Scientist: A histidine sits on a helix beside a phenylalanine and a leucine at this site on ADP-ribosyl-(Dinitrogen reductase) hydrolase from Xanthomonadaceae. How are edits to a 94-residue minibinder against it judged?

The target is: MVYIHSTARRNGPGIVSKEFKISAKVLEKLREKHGVSREEVHEAFLNRTGPMFSDDREDHRTDPPTMWFCSVTDRNRILKVLYVEREDFFYIKSAYCPTDGSDDLYVKLCAREGVTISLP

The starting binder is: QIYYFSAQQLRFQAKRLKKKKDDPEAAKFYKKNILQSAKINILMANEKEAKIWLDPKDENSPMKIAKKIFSKEELKEIEEALEKRFPGKLKKLQ

In silico complex, binder last:
């Protein structure tokens, strides 16, 4: 279970109008391996209805931590988005349609935080 | 130009709602999602960002935009989230 030990986290300082960045290398991976566009990542952020969680697994812990959430595009496609928050931007690490049960896990984690969401 | 927890996010969402004027079910779905997103952002954002909901002097206040797009009942949900996060501070601004 990739995110069985995930914790809901508040955004860091200076987030009021923070944008995201996707490096050329990551964008190529998103398009070629996952069939995900920059616009779909944008839509996923705008359509997010649940909290963000950190990846708290001991062997994957980073500073700053990898954050993740599940959301949908405007065409109702489920996306899992992984990013790192820095002072200037959210830096996208990956985004893909989950096939490993991360979407079900996200719903359960949200429920644990008292937030009821549904994903298609 | 992409804003993930701010007045600009709500401004962009308000534009999306205007484009759905002729599709009441889509508009209802979008408003439900926007409301839920606002509540979660209030509860989960850092203190500086969440406090902008309480700032009555900022013309780009998320609350000012929310008042334009949400019903009285929906705004009550936003105010409940603010009271949960910042007990007593919403009363001081009213």
């Amino acid at each position: 279970m990739v995110y069985i030990h995930s914790t809901a986290r508040r955004n860091g300082p200076g987030i009021v109008s923070k944008e995201f960045k996707i490096s050329a290398k990551v964008l190529e991976k998103l398009r070629e391996k996952h069939g995900v566009s920059r616009e779909e990542v944008h839509e996923a952020f705008l359509n997010r209805t649940g909290p963000m969680f950190s990846d708290d697994r001991e062997d994957h812990r980073t500073d700053p931590p990898t954050m993740w959430f599940c959301s949908v595009t405007d065409r109702n496609r489920i996306l899992k988005v992984l990013y790192v928050e820095r002072e200037d931007f959210f830096y996208i690490k990956s985004a893909y349609c989950p096939t490993d049960g991360s979407d079900d896990l996200y719903v359960k984690l949200c429920a644990r935080e008292g937030v009821t969401i549904s994903l298609p | 130009q992409i804003y993930y927890f701010s007045a600009q996010q709500l401004r962009f969402q308000a534009k999306r709602l205007k484009k759905k004027k002729d599709d009441p079910e889509a508009a209802k779905f979008y408003k439900k999602n926007i409301l839920q997103s606002a509540k979660i952002n209030i509860l989960m954002a850092n203190e500086k960002e969440a406090k902008i909901w309480l700032d009555p002097k900022d013309e780009n206040s998320p609350m000012k935009i929310a008042k334009k797009i949400f019903s009285k009942e929906e705004l009550k949900e936003i105010e409940e989230a603010l009271e949960k996060r910042f007990p007593g501070k919403l009363k001081k601004l009213q």

Colleague: Each effect rests on how a structure prediction model rates the interface, so structures and outcomes alike are computed, not measured. Each variant is compared with the current lead, initially the starting binder.

Scientist: What does Y3D do? The binder's loop residue Y3 rests against target S17.

Colleague: It scores below the start, with no reliable pose. Aspartate probably cannot replace the ring's packing surface.

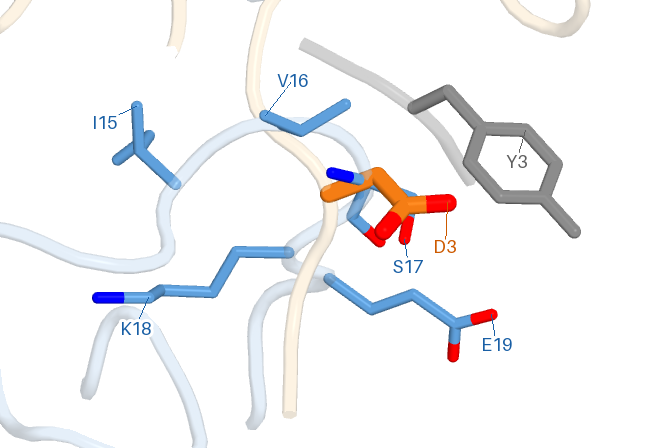
Y3D overlaid on the earlier pose, with the old side chain gray, the new one orange and target residues I15 to E19 blue. Here and below, any dashes link polar atoms that lie close in one sampled model; some don't hold up in repeat predictions, and the text doesn't count them.

Scientist: And L43D, in helix 2? The backbone of L43 hydrogen-bonds to target R10.

Colleague: The calculation disfavors it and finds no dependable placement. A backbone bond needs no particular side chain, so aspartate may instead unsettle the helix.

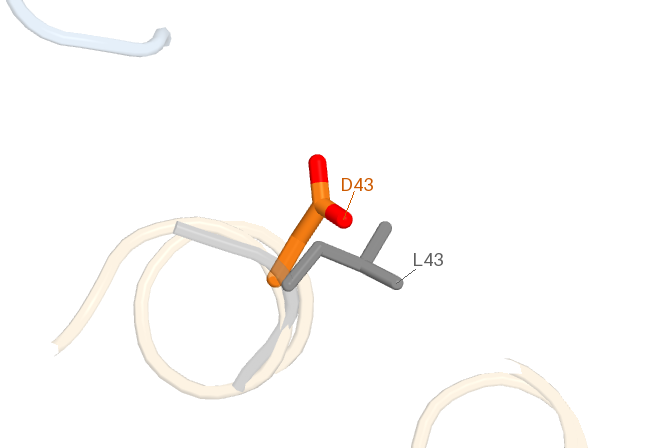
L43D overlaid on the earlier pose, with no target residue close enough to draw.

Scientist: Binder A45, in a loop, just brushes target R10 and N11. What about A45V?

Colleague: It scores far below the start, and the pose is uncertain. Branching so near the backbone may fit this loop poorly.

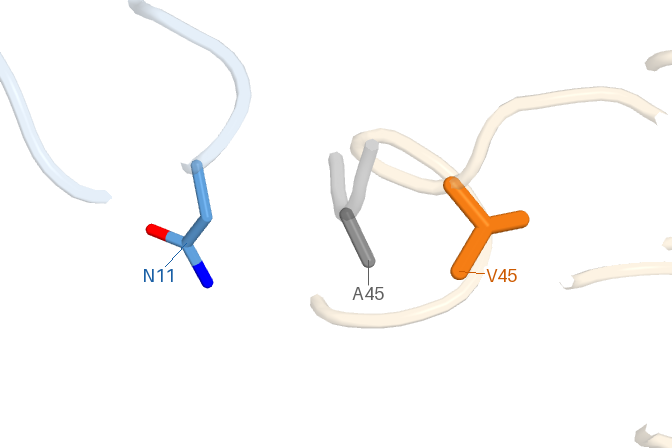
A45V overlaid on the earlier pose, near target N11.

Scientist: In the binder's helix 5, R85 lies against target R10, positive beside positive. How does R85D fare?

Colleague: It is predicted to be very harmful, and no convincing pose emerges. Charge alone would suggest the opposite, so perhaps arginine's packing or its role within the binder matters more.

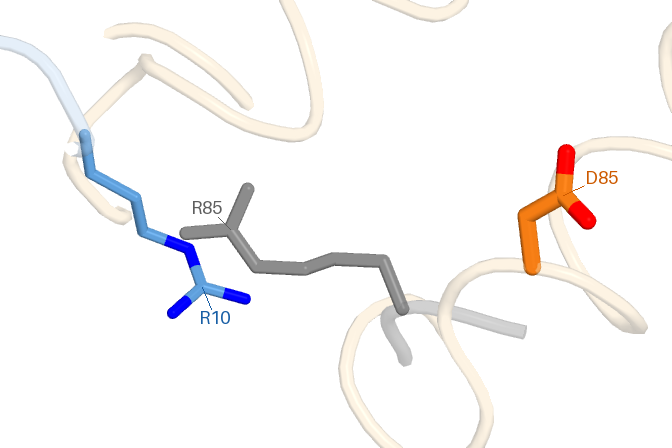
R85D overlaid on the earlier pose, beside target R10.

Scientist: What about F5G, where the binder's loop phenylalanine grazes target V16?

Colleague: That scores above the start and becomes the current lead. Glycine lightly touches target S17 and R48, while binder N46 gains packing with target V16 and binder Y4 leaves target F90. Less bulk and more flexibility may let the loop settle differently.

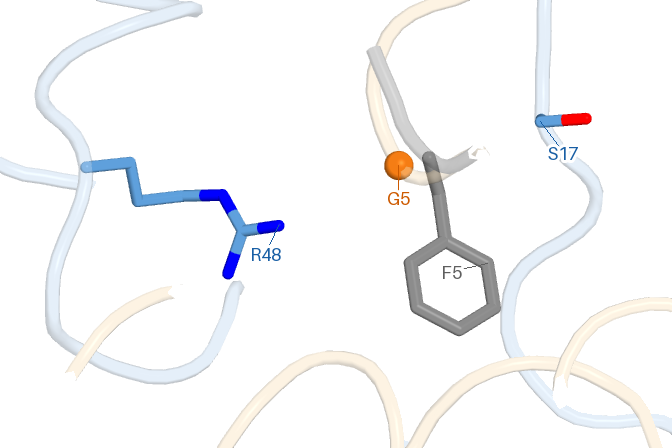
F5G with target S17 and R48.

Scientist: In this lead, F12 in helix 1 has no consistent target contact. What happens with F12E?

Colleague: The calculation favors it, so it is carried forward with F5G. E12 packs against target L46, and binder E49 gains a hydrogen bond to the backbone of target S17. Glutamate plausibly offers its carbon stem to the leucine while its charge stays in water.

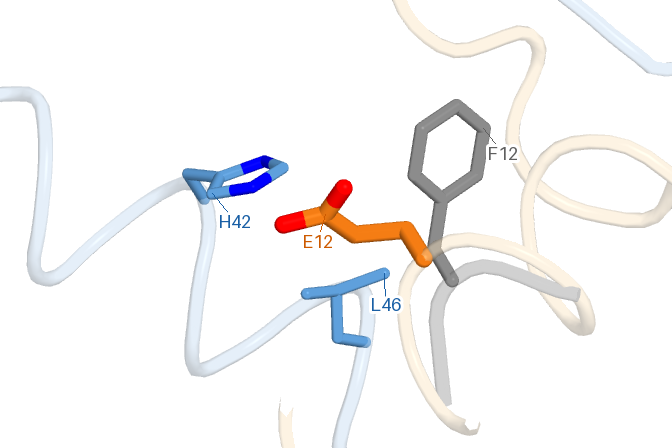
F12E with target H42 and L46.

Scientist: Binder A45 now skims target G14 and I15. And A45L?

Colleague: It scores far below the current lead. Leucine only grazes target R10 and the pose shifts, with binder Y4 trading target H42 and L46 for F90. Like valine, leucine may be the wrong shape here.

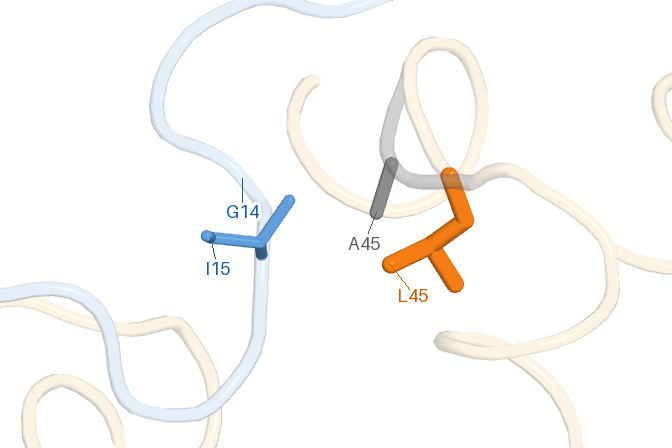
A45L with target G14 and I15.

Scientist: The binder's loop residue Y4 nestles among target F20, H42, F45 and L46, hydrogen-bonds to H42, and pairs backbones with K18. What does Y4K do?

Colleague: It is strongly disfavored by the calculation. Lysine makes only glancing contact with target V16, S17 and E19, while binder Y3 abandons S17, K18 and E19 for the target's H42. A charged, flexible chain probably suits this largely nonpolar patch poorly.

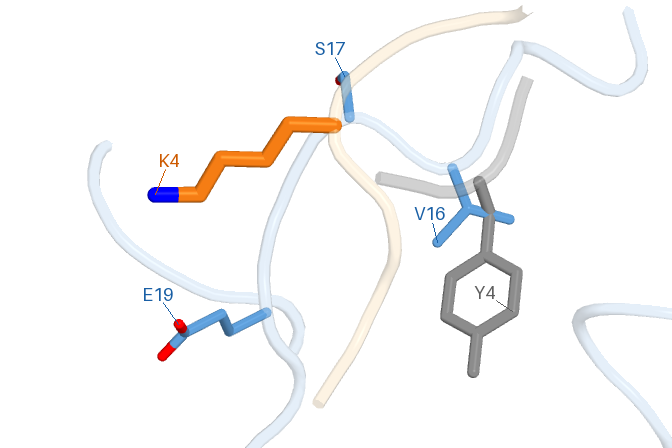
Y4K near target V16, S17 and E19, with the old binder overlaid on the new pose.

Scientist: And E49V, in helix 3? E49 lies against target S17, hydrogen-bonding to its side chain and backbone.

Colleague: That edit is predicted to be very harmful. Valine packs against target P13 and V16, but the pose moves and binder Y4 loses its bond to target H42. Nonpolar contact apparently cannot replace glutamate's hydrogen bonds.

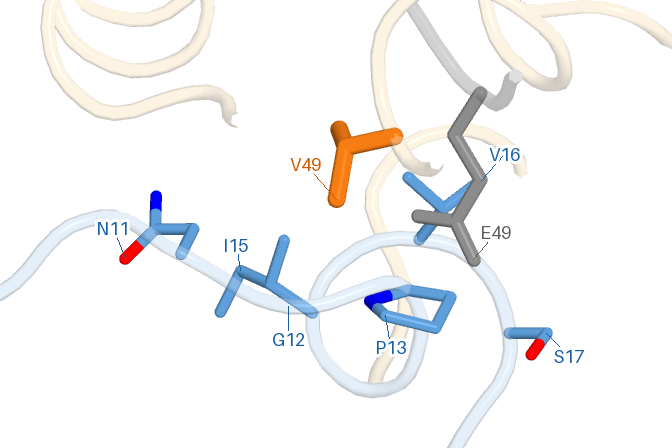
E49V with target residues including P13, V16 and S17.

Scientist: Binder Q9, in helix 1, leans on target L46. How about Q9F?

Colleague: It scores far below the current lead, without a trustworthy pose. A ring beside leucine sounds reasonable, but there may be no room for one.

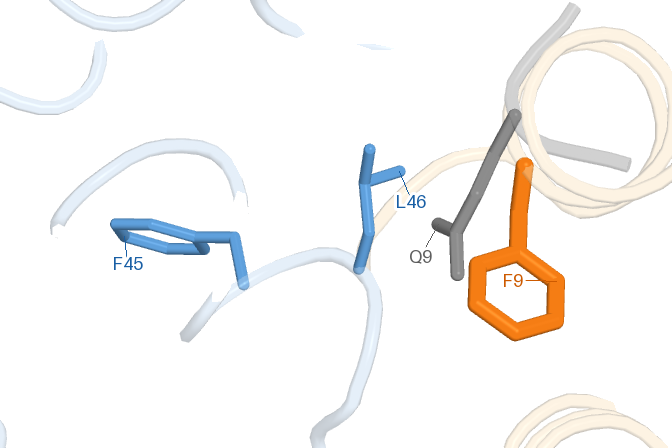
Q9F with target F45 and L46.

Scientist: What of Y30N, in helix 2? Y30 hardly reaches target N47 and D74.

Colleague: The calculation strongly disfavors it. N30 contacts target D74, as does binder K20 with a new salt bridge, while binder N33 loses target T49. Those changes don't readily explain so large a drop; the tyrosine may support the binder's own fold.

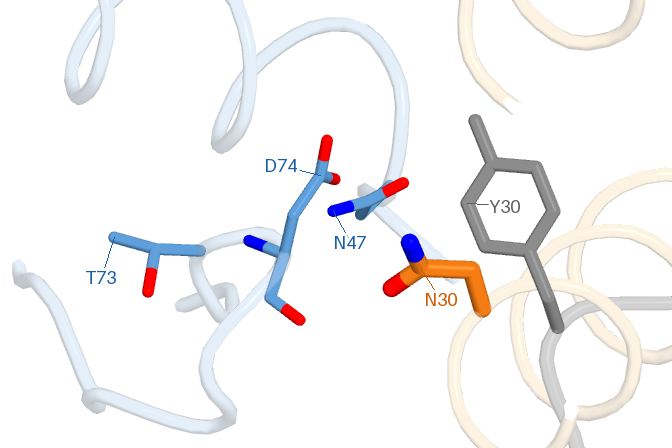
Y30N with target N47, T73 and D74.

Scientist: On the same helix, N41 hydrogen-bonds to target R48. What follows from N41V?

Colleague: The variant scores far below the current lead and cannot be placed with confidence. Valine's side chain cannot accept a hydrogen bond from arginine, which is the likely cost.

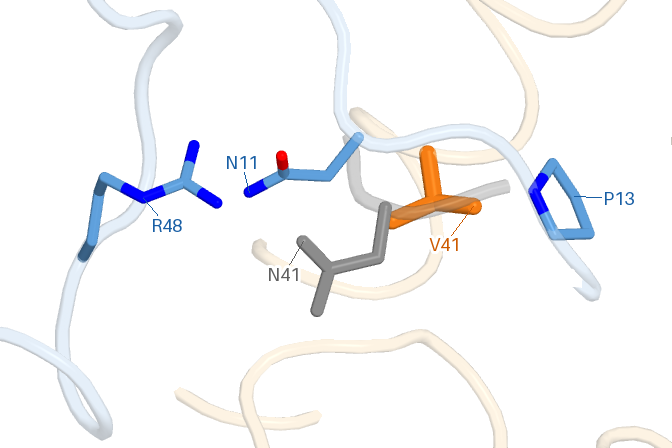
N41V with target N11, P13 and R48.

Scientist: Y4F removes the hydroxyl from the tyrosine that bonds to target H42 and packs with F20, F45 and L46. How does it compare?

Colleague: It is predicted to be harmful, though less so than lysine. The ring meets target F45 and F90 and its backbone bonds to target S17, but the H42 bond is gone. Binder R16 also loses a salt bridge to target E43. The hydroxyl seems to help position the ring.

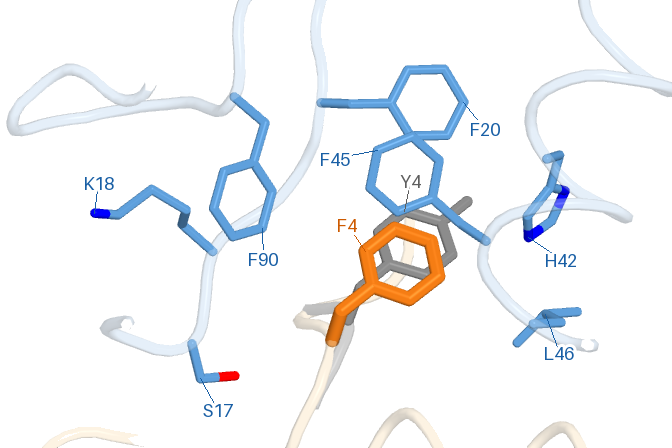
Y4F with target residues including H42, F45 and F90.

Scientist: What about A45Y, at the alanine that skims target G14 and I15?

Colleague: It scores above the current lead and is kept alongside F5G and F12E. Tyrosine lies along target I15, V16 and S17. A flat ring may fit against this loop where branched valine and leucine do not, though valine appears only in the starting background.

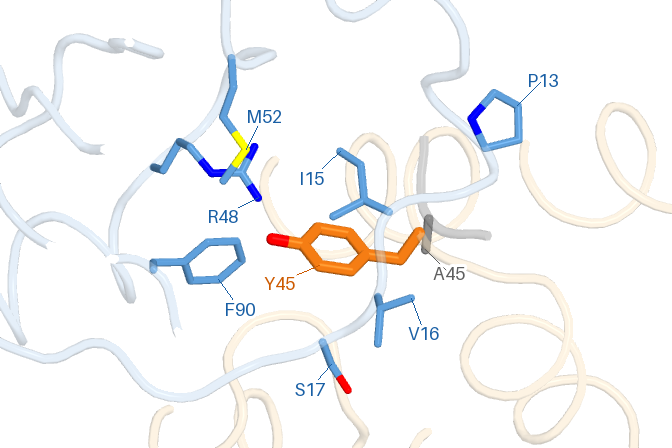
A45Y with target residues including I15, V16 and S17.

Scientist: In this lead, binder Y4 keeps its contacts with target K18, F20, H42, F45 and L46. And Y4W?

Colleague: It is heavily disfavored by the calculation. Tryptophan only brushes target F90, and the pose shifts. Binder Y45 loses target V16, and binder E49 loses a bond to target S17. The double ring is probably too large for tyrosine's place.

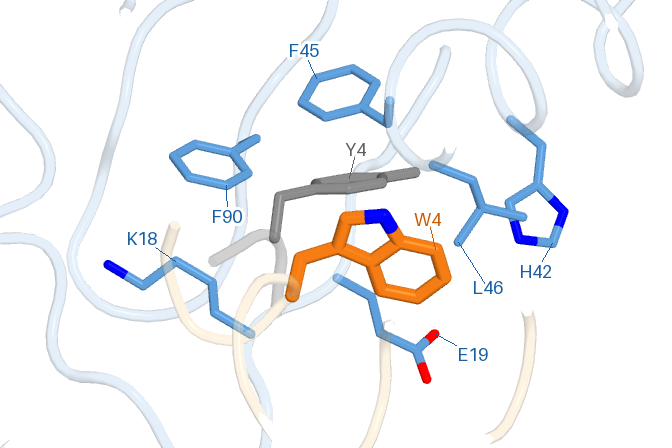
Y4W near target H42, F45, L46 and F90, with the old binder overlaid on the new pose.

Scientist: Binder L43 now makes no lasting contact with the target. What does L43F do?

Colleague: It is predicted to be harmless, scoring about level, and the current lead keeps leucine. Phenylalanine grazes target R10, and binder Q36 loses its bond to the backbone of target T49. This position seems to tolerate another nonpolar residue better than aspartate.

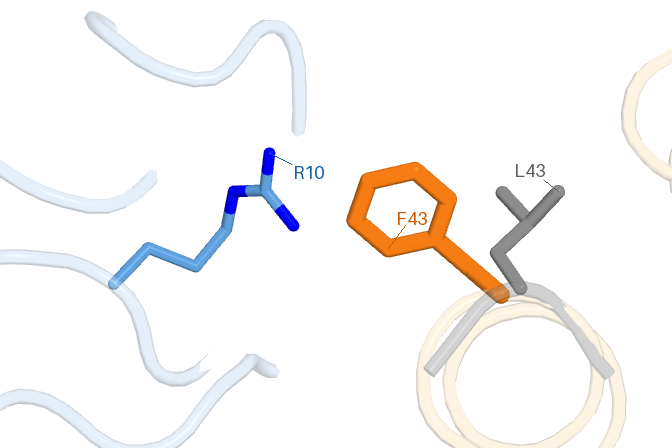
L43F with target R10.

Scientist: And Y4L, replacing the tyrosine that sits among target F20, H42, F45 and L46?

Colleague: It scores far below the current lead. Leucine packs against target F45 and F90, and binder E49 loses a bond to target S17. Nonpolar character alone appears insufficient without the ring and hydroxyl.

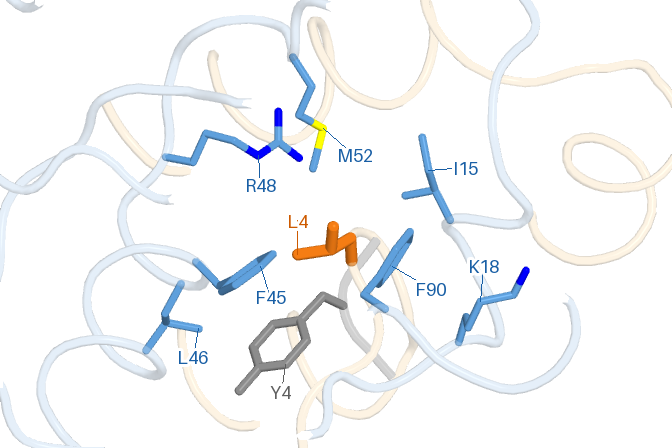
Y4L with target residues including F45, L46 and F90.

Scientist: Which design ranks highest overall?

Colleague: F5G/F12E/A45Y, which scores far above the start and has a confidently predicted interface.

Its sequence is: QIYYGSAQQLREQAKRLKKKKDDPEAAKFYKKNILQSAKINILMYNEKEAKIWLDPKDENSPMKIAKKIFSKEELKEIEEALEKRFPGKLKKLQ

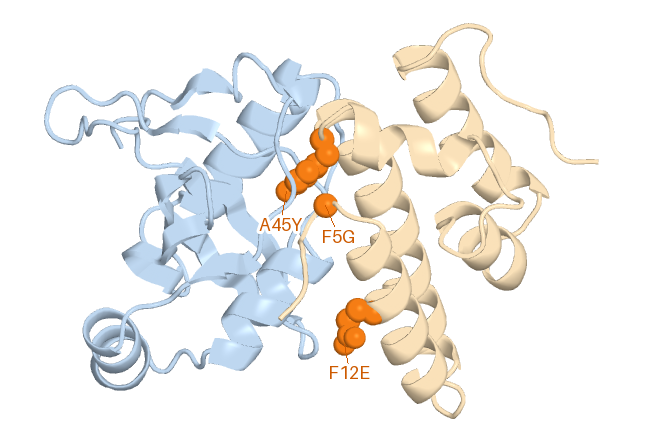
The whole final complex, with the target pale blue, the binder pale orange and the F5G/F12E/A45Y positions as orange spheres.

Scientist: So what does this target want from a binder?

Colleague: The predictions favor tyrosine at binder position 4, with its ring among target F20, F45 and L46 and its hydroxyl bonded to H42. Beside it, they favor Y3 lying along target S17 to E19, and glycine over phenylalanine at position 5. The target's I15 to S17 loop suits a tyrosine at binder position 45 and a hydrogen-bonding glutamate at 49, while binder M44 and N46 pair backbones with target I15.

On the binder's helices, the predictions favor Q9 and E12 over phenylalanines near target L46, and N41 as a partner for target R48. Binder R16 also forms modelled salt bridges with target E39 and D74, and binder I40 covers target G50, P51 and V115, though no variant tests either position.

The calculation disfavors all four replacements for binder Y4, valine or leucine at 45, valine at 41 or 49, and aspartate at 3, 43 or 85. It also favors keeping binder Y30, so a residue with little target contact is not necessarily free to change.